# Mutating a nanobody against a Brevundimonas DUF6894 protein

The target is a DUF6894 domain-containing protein from Brevundimonas.

Target sequence: MSGYRLKLGVAGVDERLQLTAVDDNAARRQALLTMGDMLRDQAFRGDYGAALDLVVLNAGGDIVYEIHVTVT

Starting nanobody, numbered sequentially along the chain: EVQLQASGGGFVQPGGSLRLSCAASGAISNLRIMGWFRQAPGKEREFVSAINVGGDGIHYYADSVKGRFTISRDNSKNTVYLQMNSLRAEDTATYYCAWAPSLLSLRGDPYWGQGTQVTVSS

Predicted structure:
Amino acid sequence: MSGYRLKLGVAGVDERLQLTAVDDNAARRQALLTMGDMLRDQAFRGDYGAALDLVVLNAGGDIVYEIHVTVT
Amino acid sequence: EVQLQASGGGFVQPGGSLRLSCAASGAISNLRIMGWFRQAPGKEREFVSAINVGGDGIHYYADSVKGRFTISRDNSKNTVYLQMNSLRAEDTATYYCAWAPSLLSLRGDPYWGQGTQVTVSS
């Protein structure tokens, strides 16, 4: 199991979380599932305008995945 | 209505271990993530760990507890556990469990349980 870092950006506030995955593909899948839950949450709350950003970094600090949701 | 019952706090020496439990009941069908937060006297409540209670069981940890704390779940009991190893004095705090639809709501307006005290001291 490798250590990954998840950077979550909501309304200009960044949070850094540790995420454990067996490899890059597992980390990418977990990031997508995390974003999916957040989008579902926004939909049920009626909060249609918030931009969401989610970046996955490996242990070496390299970006291995990015998800950016923009609402216009 | 969601009710959260946290337990397992106590007094322990540095280097010791404790296991916290948080049992959820009520209208929990739309709650997909559960987390632990802690608050020491005079400090802001801070995120500790979270786990998705559906799907793949994705885990999240704060940097300060990675490698020492392990979050787990028992869905048959609607209960989440926090195994705390290698405890340090700075882990002393009231620990709160929380439940929410996503990581977004967990940081915003989650359902909160009662606190359980963890004290790490010689």
């Amino acid at each position: 199991m490798s250590g990954y870092r998840l950077k979550l950006g909501v309304a200009g506030v960044d949070e850094r979380l540790q995420l454990t995955a067996v490899d890059d593909n597992a980390a990418r899948r977990q990031a997508l599932l995390t974003m999916g839950d957040m989008l579902r949450d926004q939909a049920f709350r009626g909060d249609y305008g918030a931009a969401l950003d989610l970046v996955v970094l490996n242990a070496g600090g390299d970006i291995v995945y990015e998800i950016h949701v923009t609402v216009t | 209505e969601v009710q959260l019952q946290a337990s397992g706090g106590g007094f322990v020496q540095p280097g010791g271990s404790l296991r916290l439990s948080c049992a959820a009941s009520g209208a929990i069908s739309n709650l997909r993530i559960m987390g632990w937060f802690r608050q020491a006297p005079g400090k802001e409540r801070e995120f500790v760990s979270a786990i998705n209670v559906g799907g793949d069981g994705i885990h999240y940890y704060a940097d300060s507890v990675k490698g020492r704390f392990t979050i787990s779940r028992d869905n048959s009991k609607n209960t989440v556990y926090l195994q705390m190893n290698s405890l340090r004095a700075e882990d002393t705090a009231t620990y709160y469990c929380a439940w929410a639809p996503s990581l977004l709501s967990l940081r915003g307006d989650p359902y909160w349980g009662q606190g359980t005290q963890v004290t790490v001291s010689s």

All structures and binding changes here are computed predictions, unconfirmed by measurement.

## Trial 1: Ile58→Asp

With Ile58→Asp in place, the binder is predicted to fall far short of its parent, the starting design. Ile58, in CDR2, rests against the target's helical residues Gln30 and Leu33, whereas the mutant has no reliably modelled binding position. A short, charged side chain probably makes a poor cover for that leucine.

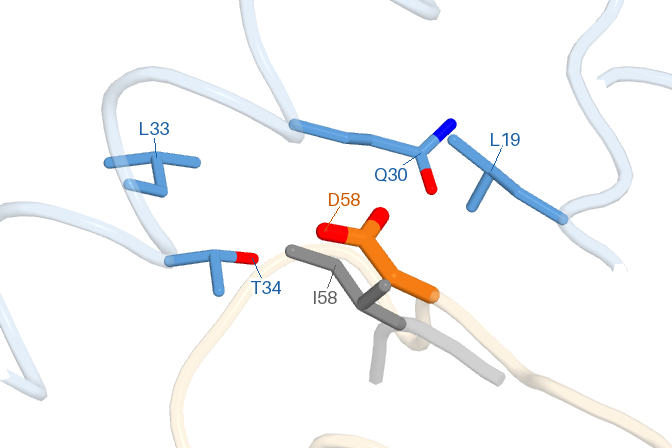
Ile58→Asp, with the old side chain gray, the new one orange, and target Leu19, Gln30, Leu33 and Thr34 blue. In every panel, a dashed line is a polar contact in that particular model; the text follows the consensus of the predictions, so the two can differ.

## Trial 2: Arg32→Tyr/Pro101→Arg

Built from the same parent, the Arg32→Tyr/Pro101→Arg variant is the stronger predicted binder. In CDR1, Arg32 forms a salt bridge with target Asp37 but lies near the like charge of target Arg40. Tyrosine gives up both and makes no consistent contact. In CDR3, Pro101 touches target Asp41, while arginine also reaches target Phe44.

Reduced repulsion and wider contact may both help, but this trial cannot separate them. The double mutant becomes the parent.

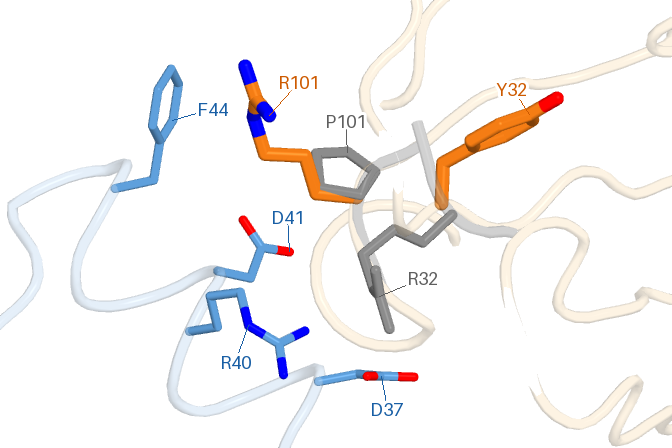
Arg32→Tyr/Pro101→Arg beside target Asp37, Arg40, Asp41 and Phe44.

## Trial 3: Leu103→Phe

Once Leu103→Phe is present, the binder's hold is expected to loosen sharply. Leu103, in CDR3, nestles against target Leu8 and Leu17, and the mutant finds no convincing placement. Phenylalanine is also hydrophobic, so the likely problem is the size and shape of its ring.

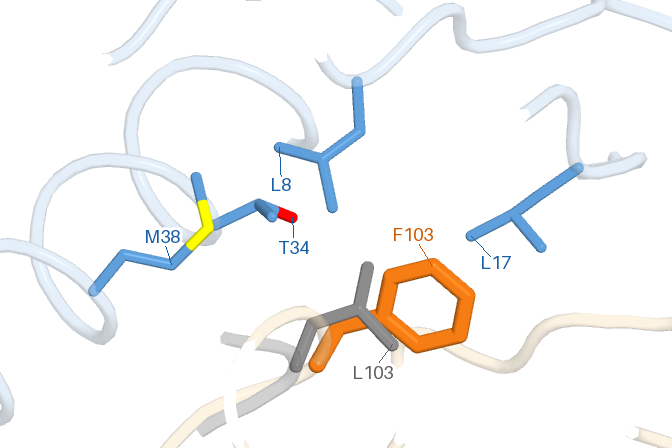
Leu103→Phe laid onto the parent's pose, with target Leu8, Leu17, Thr34 and Met38.

## Trial 4: Ser102→Ala

The Ser102→Ala variant shows greatly reduced predicted binding. Ser102, in CDR3, sits against the target helix at Asp37, Met38 and Asp41, and hydrogen-bonds to Asp41. With alanine, the modelled complex becomes uncertain. Only a hydroxyl is removed, which suggests that its hydrogen bond matters a great deal.

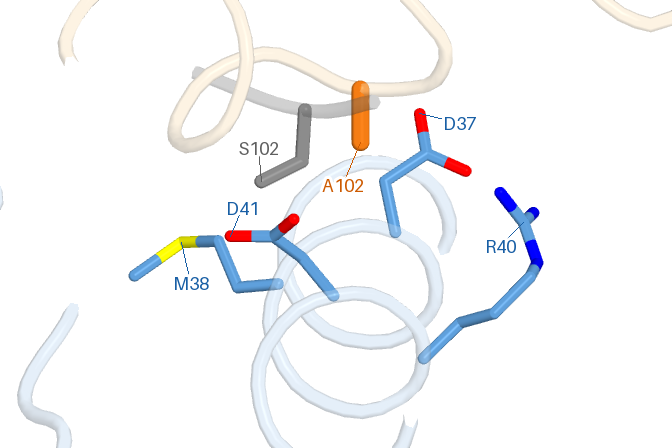
Ser102→Ala beside target Asp37, Met38, Arg40 and Asp41.

## Trial 5: Leu104→His

If the binder undergoes Leu104→His, the complex is predicted to form much less readily. Leu104, also in CDR3, contacts target Val10, Met38 and Gln42. No dependable arrangement emerges with histidine, whose polar ring plausibly suits this largely greasy patch poorly.

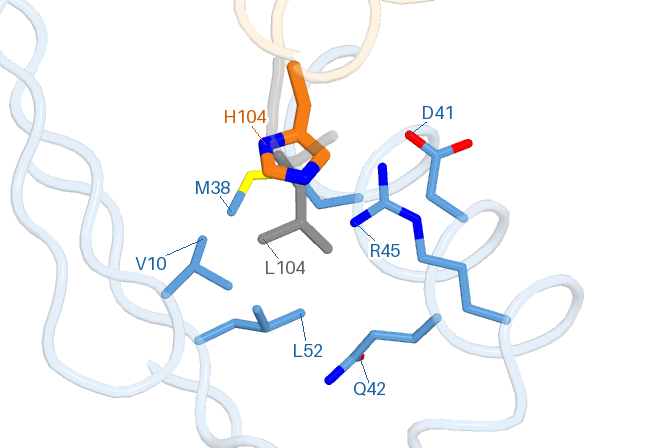
Leu104→His among target Val10, Met38, Gln42 and Leu52.

## Trial 6: Ser102→Arg

For Ser102→Arg, computed binding deteriorates severely relative to the parent. A positive charge might seem suited to target Asp37 and Asp41, yet the mutant cannot be placed with confidence. The space that serine occupies is probably too tight for arginine.

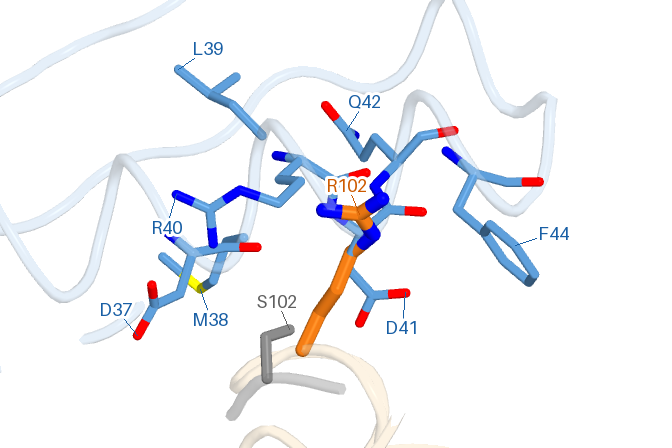
Ser102→Arg overlaid on the parent's pose, near target Asp37, Met38, Arg40 and Asp41.

## Trial 7: Ile58→Gln/Ser102→Lys

With Ile58→Gln/Ser102→Lys in place, the binder is predicted to underperform the parent by a wide margin. Its position on the target is unresolved. Glutamine may weaken the nonpolar contact with target Leu33, and lysine removes the hydroxyl that bonds to target Asp41. Either could be responsible.

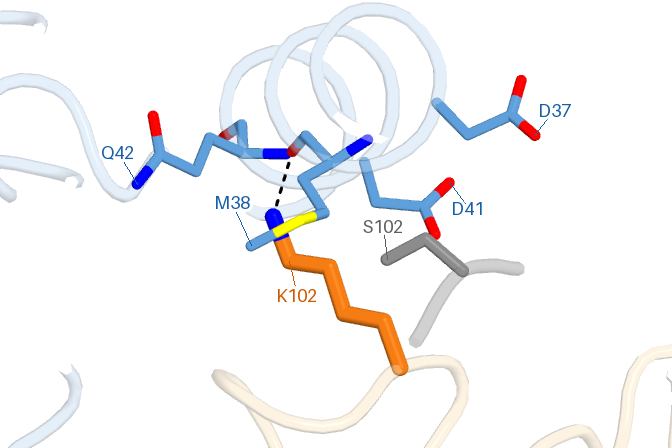
The Ser102→Lys mutation of this pair, with target Asp37, Met38, Asp41 and Gln42.

## Trial 8: Ser102→Lys

Made alone on the parent, Ser102→Lys gives a far weaker predicted binder. No trustworthy contacts replace those of serine with target Asp37, Met38 and Asp41, again suggesting that fit outweighs charge. This mutation is enough to account for the previous result, so the effect of Ile58→Gln remains unknown.

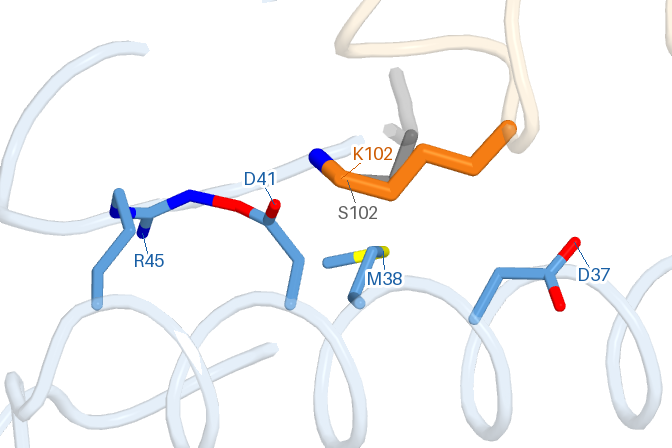
Ser102→Lys beside target Asp37, Met38, Asp41 and Arg45.

## Trial 9: Arg101→Pro

When Arg101→Pro restores the original residue, the binder's modelled hold loosens greatly. The arginine that lies against target Asp41 and Phe44 is gone, and no clear binding mode remains. This variant is simply the starting design with Tyr32, so the gain in trial 2 depends on Arg101. Whether Tyr32 helps alongside it is unsettled.

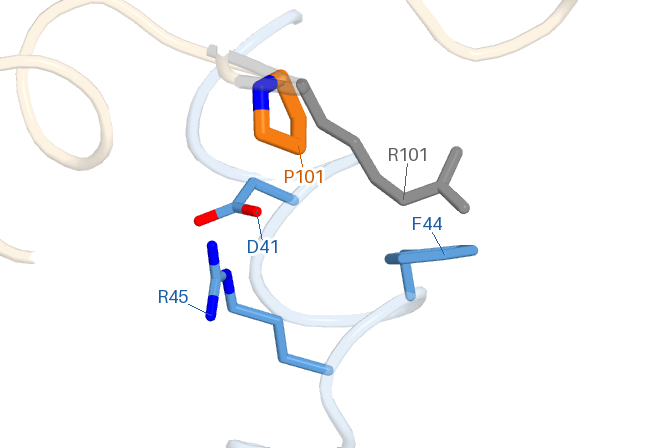
Arg101→Pro near target Asp41, Phe44 and Arg45.

## Trial 10: Arg101→Tyr

The Arg101→Tyr variant shows much poorer computed binding. Tyrosine still touches target Asp41 and adds a backbone hydrogen bond with target Arg40, but it loses target Phe44. Binder Ser105 also loses its backbone hydrogen bond with Asp41. Both replacements of Arg101 point to the value of reaching Phe44, although both also remove a positive charge near Asp41.

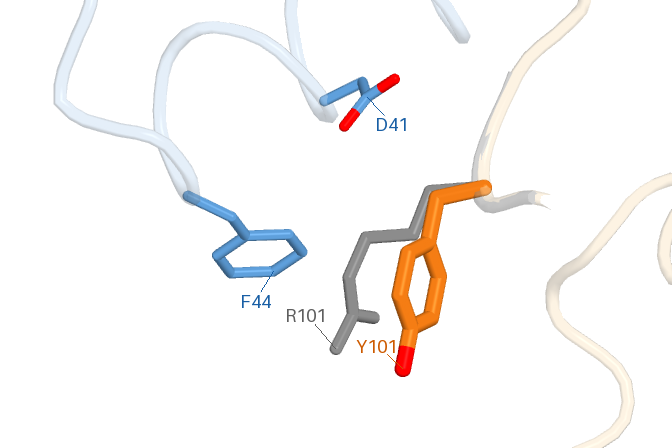
Arg101→Tyr with target Asp41 and Phe44.

## Trial 11: Asn52→Arg

After Asn52→Arg, the complex is expected to form more readily. In CDR2, the hydrogen bond from Asn52 to target Asp37 gives way to a salt bridge. This likely helps by restoring the charged partner that Asp37 lost in trial 2.

Other contacts shift too. Binder Leu103 now meets target Thr34, binder Arg107 gains contact with target Leu17 as binder Tyr60 loses it, and binder Ser105 drops its backbone hydrogen bond with target Asp41. That bond therefore seems dispensable. This variant becomes the parent.

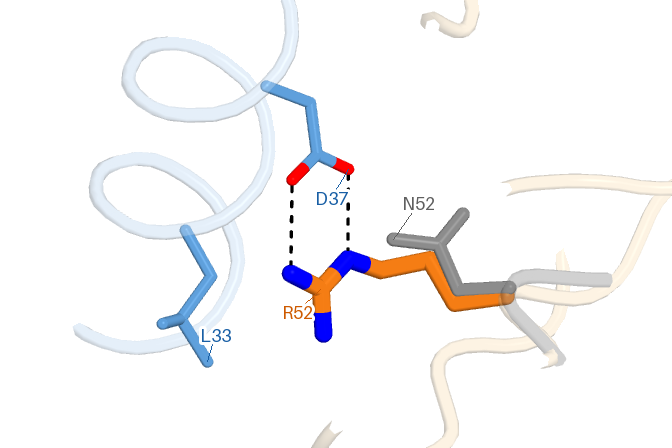
Asn52→Arg beside target Leu33 and Asp37.

## Trial 12: Asp56→Tyr/Ser102→His

For Asp56→Tyr/Ser102→His, predicted binding deteriorates steeply against the new parent. Asp56, in CDR2, forms a salt bridge with target Arg29 and touches target Leu33. Tyrosine removes its charge, while histidine puts a ring in serine's place by target Asp41. The mutant has no credible docking position. Earlier trials cast suspicion on His102, but neither mutation is isolated.

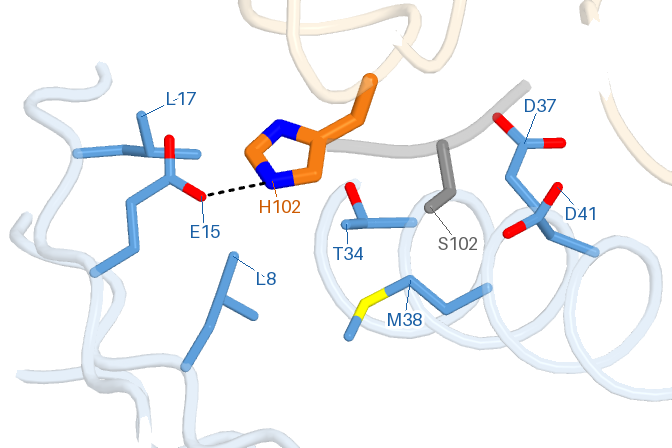
The Ser102→His mutation of this pair, near target Thr34, Asp37, Met38 and Asp41.

## Trial 13: Leu104→Val

With Leu104→Val in place, the binder underperforms the parent in predicted binding. In this parent, Leu104 touches target Leu8, Val10 and Met38. The shorter valine keeps the last two but misses Leu8. The setback is milder than with histidine, suggesting that hydrophobic character preserves part of the fit and that reach also matters.

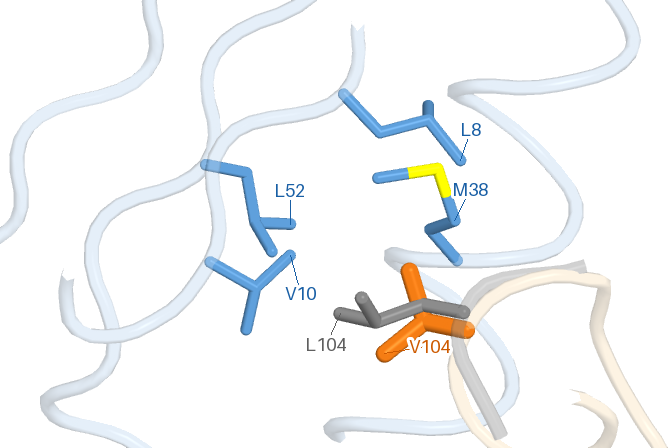
Leu104→Val among target Leu8, Val10, Met38 and Leu52.

## Trial 14: Ser102→Lys/Leu104→Lys

Built from the parent, the Ser102→Lys/Leu104→Lys variant is predicted to be much the weaker binder. It has no well-defined place on the target. Lys102 is already unfavorable alone, and a charge facing target Leu8, Val10 and Met38 probably adds a penalty, though the share due to Lys104 is unknown.

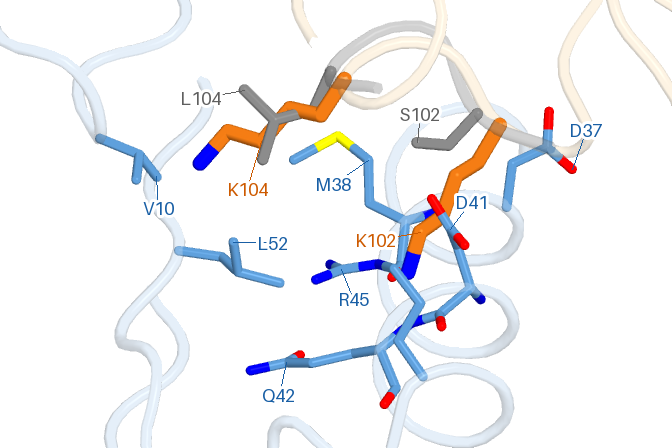
Ser102→Lys/Leu104→Lys superimposed on the parent's pose, with target Val10, Asp37, Met38 and Asp41.

## Trial 15: Arg101→Asn/Ser102→Arg

Provided Arg101→Asn/Ser102→Arg is present, the binder's hold is expected to loosen drastically. The binder settles in a different pose, where Asn101 has no lasting contact to replace those with target Asp41 and Phe44. Arg102 forms a salt bridge with target Asp37 but also presses against the positively charged target Arg40. A new salt bridge, it seems, need not repay what is disturbed around it.

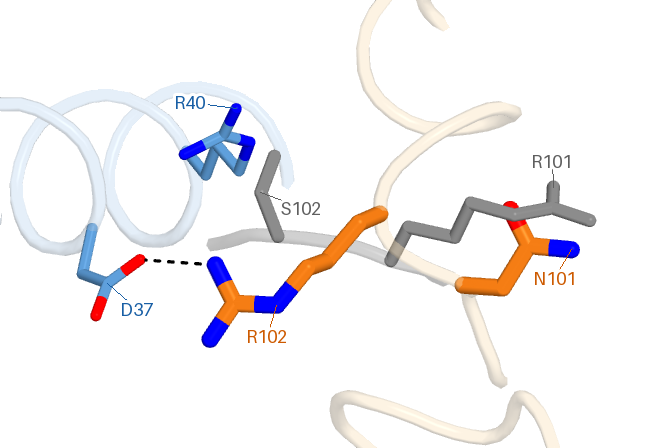
Arg101→Asn/Ser102→Arg with the parent laid onto the new pose, beside target Asp37 and Arg40.

## Trial 16: Asp56→Glu

The Asp56→Glu variant shows improved predicted binding. Glutamate, longer by one methylene, stays against target Leu33 but loses the salt bridge to target Arg29. Binder Arg52 gains close contact with target Asp37, which may help, but the contacts do not clearly explain the improvement. The mutation is kept.

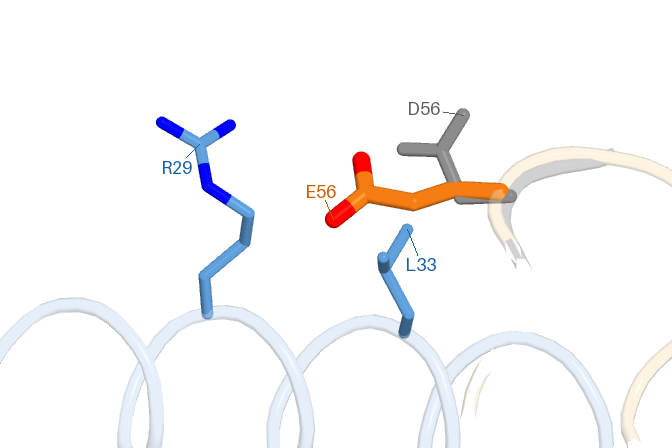
Asp56→Glu beside target Arg29 and Leu33.

## The resulting design

The best design carries Arg32→Tyr/Asn52→Arg/Asp56→Glu/Pro101→Arg. It is predicted to bind far better than the starting nanobody, with a confidently modelled interface.

Final sequence: EVQLQASGGGFVQPGGSLRLSCAASGAISNLYIMGWFRQAPGKEREFVSAIRVGGEGIHYYADSVKGRFTISRDNSKNTVYLQMNSLRAEDTATYYCAWARSLLSLRGDPYWGQGTQVTVSS

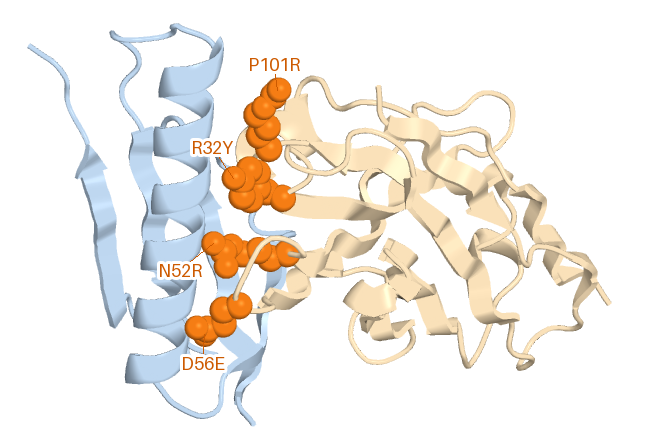
The final complex, with the target pale blue, the binder pale orange and the mutated side chains as orange spheres.

## What this target wants

The predictions favor a closely fitted CDR3. Binder position 102 calls for a small hydrogen-bonding side chain facing target Asp41, and serine beats every alternative tried. Leucines at 103 and 104 suit the hydrophobic surface around target Leu8, Leu17 and Met38, while a long arginine at 101 spans target Asp41 and Phe44.

In CDR2, they favor arginine at 52 to pair with target Asp37, with hydrophobic Ile58 and the longer acid Glu56 against target Leu33. Binder Tyr32 ends up against target Arg40, although its own benefit is unproven. Framework residues Phe47, Tyr60, Tyr61, Asp63 and Lys66 also meet the target, several at its Gln18, but remain untested.

The predictions discourage removing the hydroxyl or adding bulk at binder position 102, even with a complementary charge. They also disfavor proline or tyrosine at 101, phenylalanine at 103, a polar or shorter side chain at 104, and aspartate at 58.